The starting design was a helical minibinder of 63 residues, set against a putative zinc ribbon domain-containing protein. All structures and binding outcomes described here were computed, not measured.

Target sequence: MDNTQMKFCQSCAMPLESEELQGTNADGSRNGDYCHYCFVNGNFAKEETMEEMIESCVPFVSKGNPWPDEETARKSMLELFPQLKRWKK

Starting design: GPFEEFSRPMTKRQARRMIRMIRRSNLSEKEKKELIDLVRNSGYSYWQLALEYLLKIKKKKNQ

Predicted starting complex, target first:
């Protein structure tokens, strides 16, 4: 059933278009807030700061020609990521 | 990070879903056209388009 709007991973912004892409809680159920790479068995898969996550993303975003360059990508993610649940204060 | 799998260019199915989402959004018609053109013509990954979309939505909410 396709009643849900598209959700975005609250750790890395990846689109969560299907349940298979969603993370898992400790009891094995799906967590619709995070992708399965970021959130596994009730925990974030990697201990990292927001800035560390952004730096790992930059080469993939900037190399996704035709835009943006690494500096623009980093700036854009620094603007967006603080609003994601994982990084919000 | 898990970004390598989602850095690939969008499939046609993913592009259709992204366009549908953009059309249903509260973005201006100019912004919708810009994003839809990127979906169709850029070769951007699904993830990269999502970042562009979320940035535009974010700016609209802050104004």
């Amino acid at each position: 059933m396709d009643n849900t709007q598209m959700k975005f991973c609250q750790s890395c912004a990846m689109p969560l278009e299907s349940e298979e892409l969603q993370g898992t809680n400790a009891d094995g159920s799906r967590n619709g807030d995070y992708c399965h790479y970021c959130f596994v068995n009730g925990n974030f898969a990697k201990e990292e700061t927001m800035e560390e996550m952004i730096e790992s993303c930059v080469p993939f975003v900037s190399k996704g020609n035709p835009w943006p360059d690494e500096e623009t990508a980093r700036k854009s993610m620094l603007e967006l990521f603080p609003q994601l649940k994982r990084w919000k204060k | 990070g898990p970004f390598e799998e989602f850095s690939r260019p969008m499939t046609k199915r993913q592009a259709r879903r992204m366009i549908r989402m953009i059309r249903r959004s509260n973005l201006s018609e100019k912004e919708k056209k810009e994003l839809i053109d990127l979906v169709r013509n850029s070769g951007y990954s699904y993830w990269q388009l999502a970042l562009e979309y979320l940035l535009k939505i974010k700016k609209k909410k802050n104004q």

Helix 4 of the binder supplied most of the interface, laying W47, A50, L51, L54 and L55 across a largely nonpolar surface that included target F8, M14, V61 and L80. Helix 1 rested on target Y37 and F60, helix 2 reached target M6 and E17, and a loop met target P66 and W67.

The first mutant was S7D/L38K/A50L. Binder A50 had sat against target F8 and P15, S7 had grazed target F60, and L38 had made no lasting contact. With these replacements in place, the binder was predicted to underperform the start. L50 kept the same partners, but binder M21 and Y53 lost target F8, suggesting that the larger side chain crowded its neighbours.

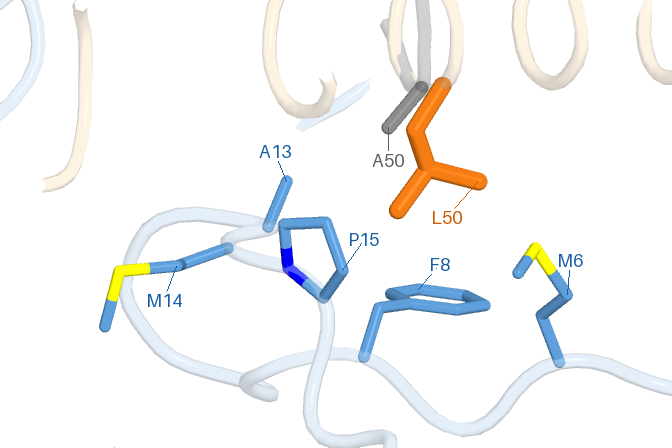
A50L beside target F8 and P15, with the old side chain gray, the new one orange and target residues blue. Dashes in these pictures mark polar contacts in a single prediction; the text goes by what most predictions agree on, which may be fewer bonds.

W47Y/Y53L/L54K altered helix 4, where W47 had hydrogen-bonded to the backbone of target C12, Y53 had touched target F8, and L54 had bridged target F8 and L80. Given these changes, the target found the binder a far looser partner in the prediction. No reliable pose emerged, so any explanation is tentative, though burying lysine between nonpolar residues would be costly.

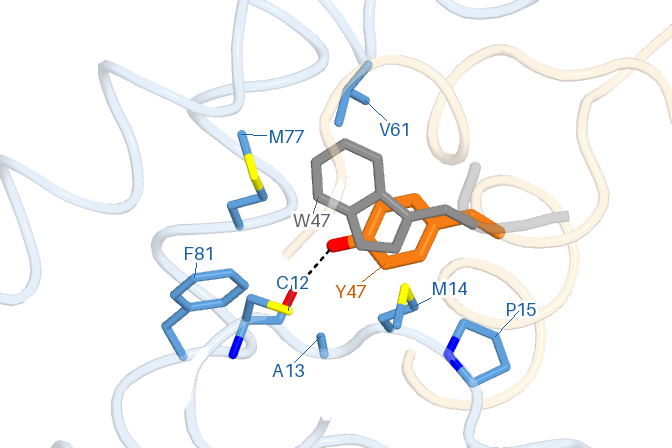
W47Y near target C12, M14 and V61.

In E5W/M21I/L54F, the binder exchanged E5, hydrogen-bonded to target Y37, and M21, lying on target M6 and F8, along with L54. Introducing them brought a decline in predicted binding. W5 spread over target C12, M14, P15 and Y37, and F54 kept leucine's partners, but I21 left target F8 and binder F6 left target M14. The added surface may not have repaid the disturbed packing.

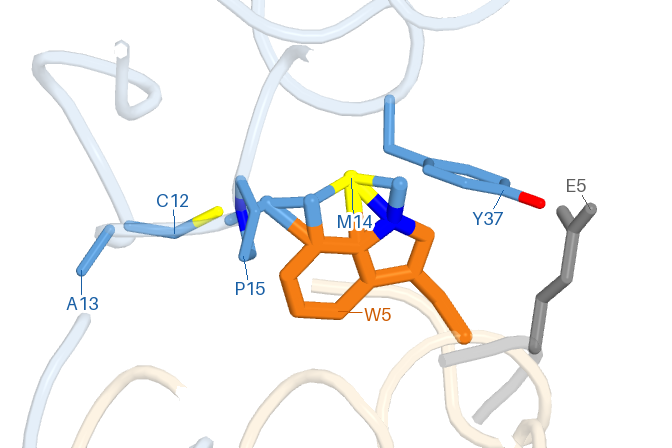
E5W beside target M14, P15 and Y37.

F3I/M18F/L54W replaced L54 together with F3, which had covered target S56, C57 and F60, and M18, which had no steady partner. So modified, the modelled binder fell short of the start. W54 reached target A13 and L84 and F18 found target M6, but I3 held only target F60. A thinner contact at position 3 or excess bulk at 54 could have been responsible.

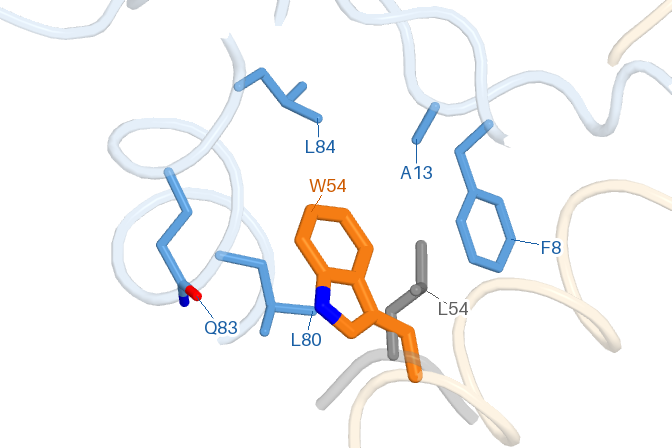
L54W among target F8, A13, L80 and L84.

Y44R/L54Y paired another change at 54 with removal of the loop tyrosine, which had rested on target P66 and hydrogen-bonded to target W67. With this pair engineered in, the target had a looser predicted partner. R44 turned to the backbone of target N65, while Y54 stayed on target F8 and L80, where its size and hydroxyl may have fitted poorly.

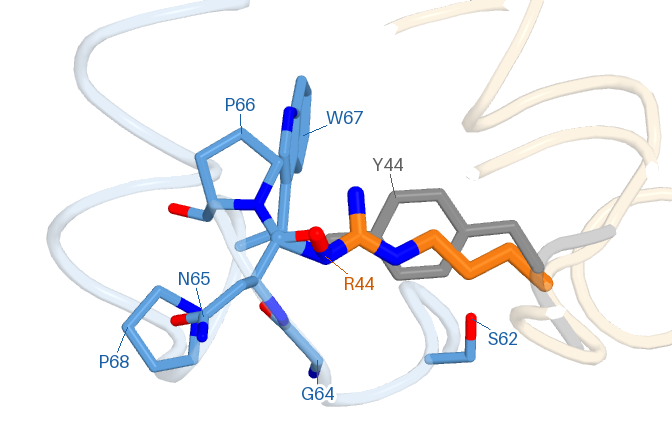
Y44R near target N65, P66 and W67.

G43E/Y46N/W47F changed W47, its neighbour Y46, which had touched target M6, P15 and E17, and G43, which had skimmed target N65. The result was essentially no shift in computed binding. E43 had no steady partner, and N46 retained only target P15. F47 lost the backbone hydrogen bond but still met target M14, C57 and V61, hinting that aromatic packing mattered more there.

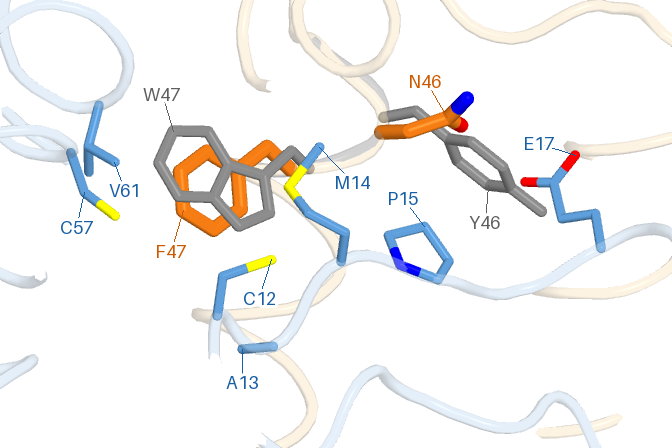
W47F and Y46N with target M14, P15, E17, C57 and V61.

Y44H/L54A put smaller residues at the binder's contacts with target P66 and W67 and with target F8 and L80. With both in place, the binder trailed the start in predicted binding. H44 kept target W67 without the hydrogen bond, and A54 no longer reached target F8, probably leaving a gap.

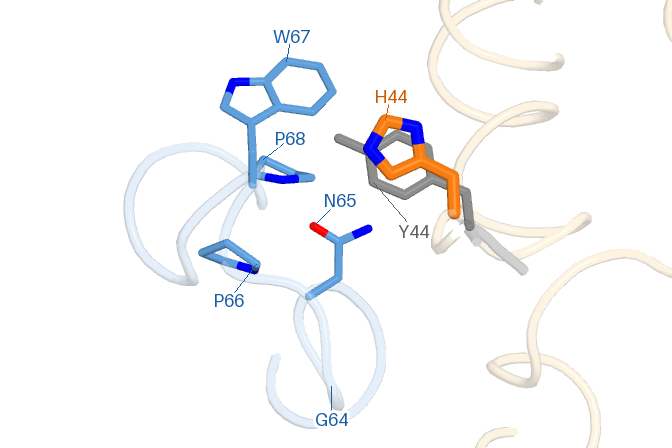
Y44H beside target P66 and W67.

F3Y/Q48A/K59R involved the ring lying on target F60, a glutamine hydrogen-bonded to the backbone of target V61, and a lysine just within reach of target E79. Once these were built in, the target found a tighter partner in the model. R59 formed a salt bridge with target E79, Y3 held target C57 and F60, and A48 made only glancing contacts. The salt bridge was a plausible, though unisolated, cause. This mutant became the best design so far.

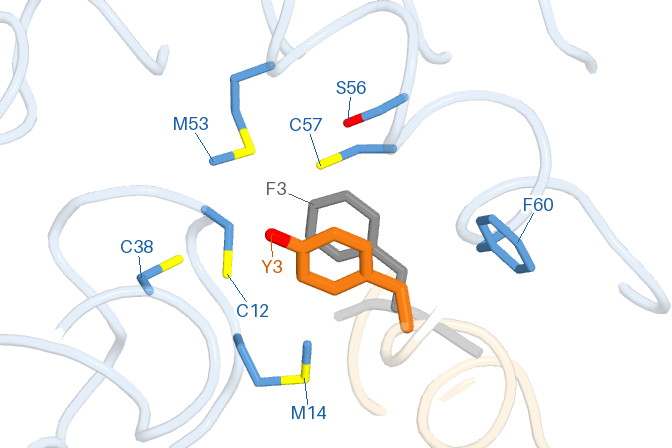
F3Y against target S56, C57 and F60.

On that background, Q14E/K58L replaced a hydrogen-bond partner of target E17 and a lysine resting on target Q83. Introducing the pair left predicted binding about level, and it was not kept. L58 added target E79 and L80, while E14 lost the hydrogen bond, so a gain and a loss may have cancelled.

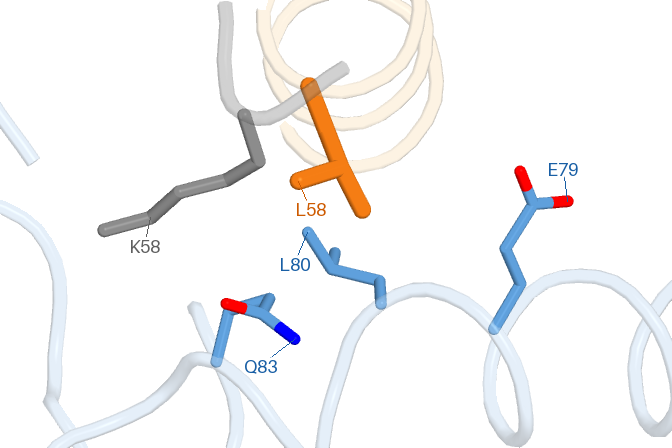
K58L beside target E79, L80 and Q83.

S42I/L51M changed a loop serine, by then without steady contact, and a leucine touching target V61 and M77. Carrying both, the binder roughly matched the best design so far in the prediction, and neither was retained. I42 stayed free, while M51 extended to target A13, W67 and L80. The site apparently accommodated a flexible chain without rewarding it.

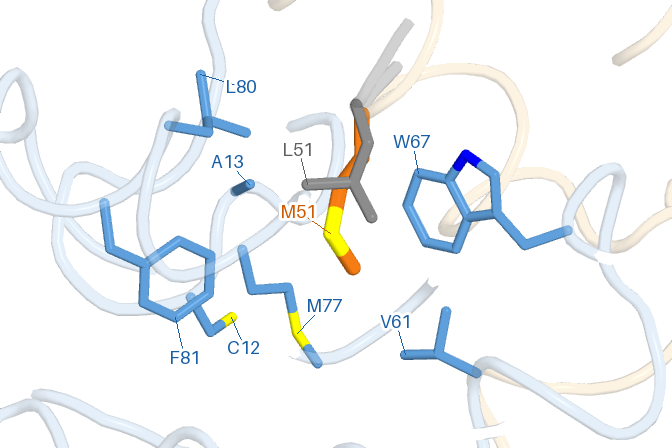
L51M among target A13, V61, W67, M77 and L80.

M21F/R59L exchanged the methionine on target M6 and F8 and the arginine paired with target E79. Thus engineered, the binder was expected to be a looser partner. F21 preserved methionine's contacts, whereas L59 lost touch with the target, supporting the inference that the salt bridge was useful.

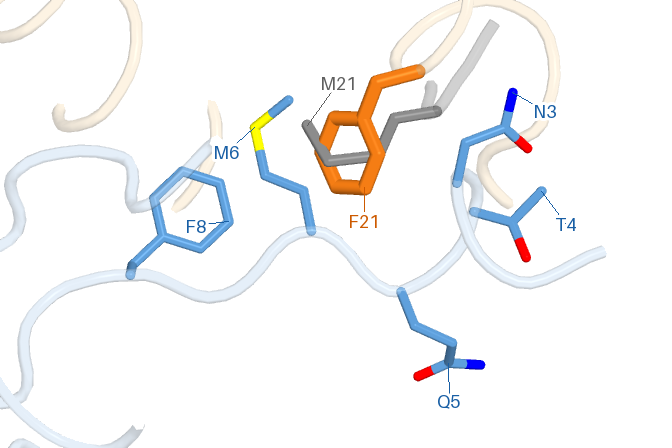
M21F against target M6 and F8.

S7T/A48L/L54F enlarged L54 along with S7, now on target F60, and A48, which had brushed target V61, N65 and P68. What followed was a steep decline in predicted binding. T7 and F54 kept their partners, but L48 pressed on target V61 and W67, and binder L51 lost target V61. Added bulk may have unseated helix 4.

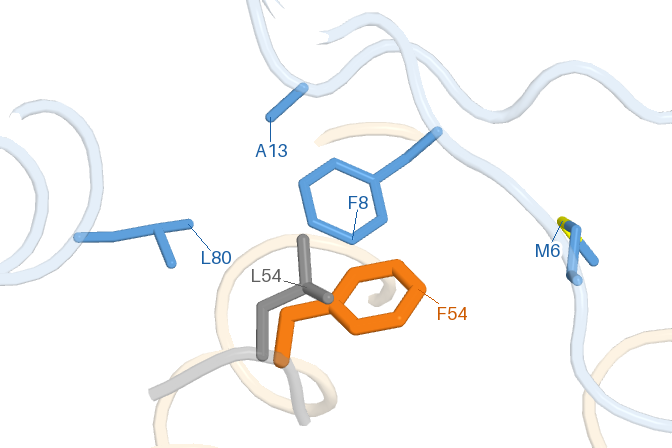
L54F near target F8 and L80.

L51Y/E52S/K58N altered binder residues that had touched target V61 and M77, W67, and Q83, respectively. With these in place, the modelled binder underperformed the best design so far. Y51 hydrogen-bonded to the backbone of target C12, S52 nearly lost target W67, and N58 stayed on target Q83. Perhaps the new bond could not offset a bulky polar ring and reduced packing next door.

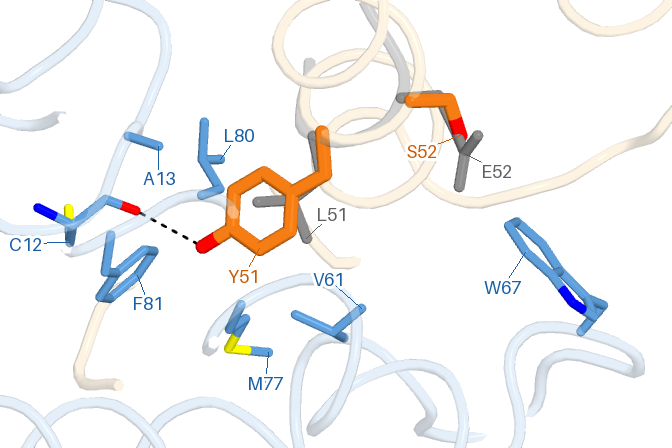
L51Y and E52S with target C12, V61, W67 and M77.

In R17K/L55F, the outgoing arginine had touched target M6, and the leucine target S76, E79 and L80. Offered this mutant, the target had a looser partner by computation. K17 gained a salt bridge to target E17, but F55 kept only target S76, and binder R59 lost its bridge to target E79. The rigid ring may have disturbed that end of helix 4.

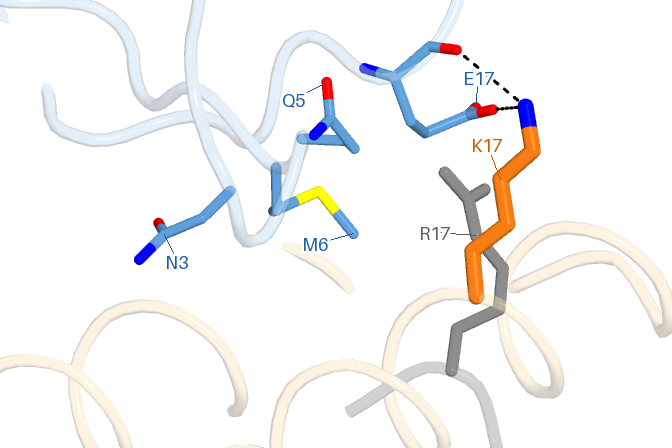
R17K near target M6 and E17.

Q14E/Y44N revisited the glutamine bonded to target E17 and the tyrosine lying on target W67. Introducing them improved predicted binding, and both were carried forward. N44 only skimmed target G64 and N65, but binder A48 settled onto target N65 and P66, and binder Y46 hydrogen-bonded to target E17. Since E14 sat near that same negative charge, closer seating allowed by the smaller loop residue seemed the likelier benefit.

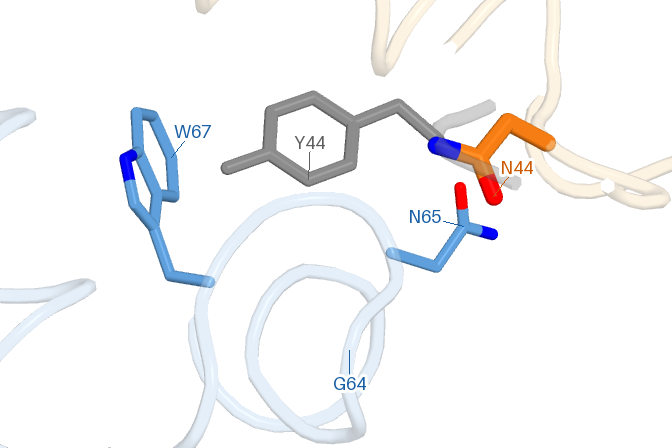
Y44N beside target G64, N65 and W67.

K30E/K56R/K58L replaced three lysines, of which only K58 had steady partners, target E79 and Q83. With these in place, the binder was predicted to outperform the best design so far, and all were kept. L58 added target L80, while E30 and R56 made no lasting contact. Nonpolar packing probably helped, but K58L had brought no net gain alongside Q14E earlier, so the contacts did not fully explain the result.

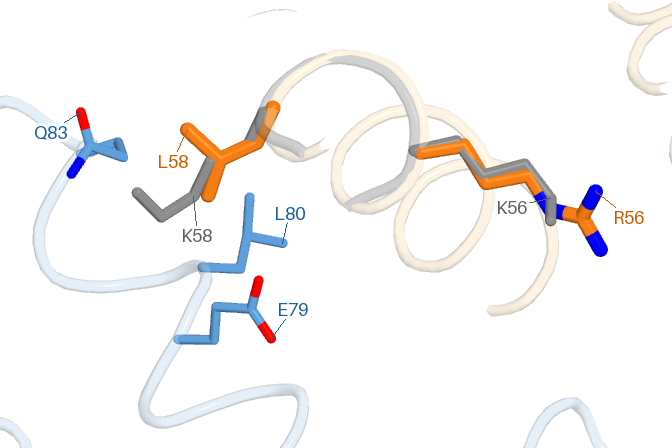
K58L and K56R with target E79, L80 and Q83.

The best design overall carried F3Y/Q14E/K30E/Y44N/Q48A/K56R/K58L/K59R. Its interface was modelled with confidence, and its predicted binding was far better than that of the start.

Final design: GPYEEFSRPMTKREARRMIRMIRRSNLSEEEKKELIDLVRNSGNSYWALALEYLLRILRKKNQ

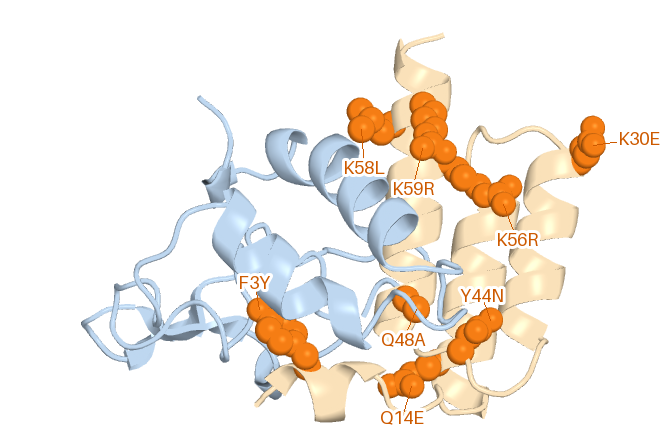
The final complex, with the target pale blue, the binder pale orange and side chains differing from the start as orange spheres.

Against this target, the predictions favored a closely fitted nonpolar face on binder helix 4: tryptophan or phenylalanine at 47, alanines at 48 and 50, leucine or methionine at 51, and leucines at 54, 55 and perhaps 58. Around that face they favored arginine at 59 opposite target E79, an aromatic ring at 3 on target F60, methionine at 21 on target M6 and F8, and a compact asparagine at 44. Because replacements came in groups, these individual preferences remained inferences. The clearest things to avoid were replacing binder L54, a change found only in mutants predicted to bind worse, and adding bulk at 48, 50 or 55 or a tyrosine at 51, even when it created new contacts.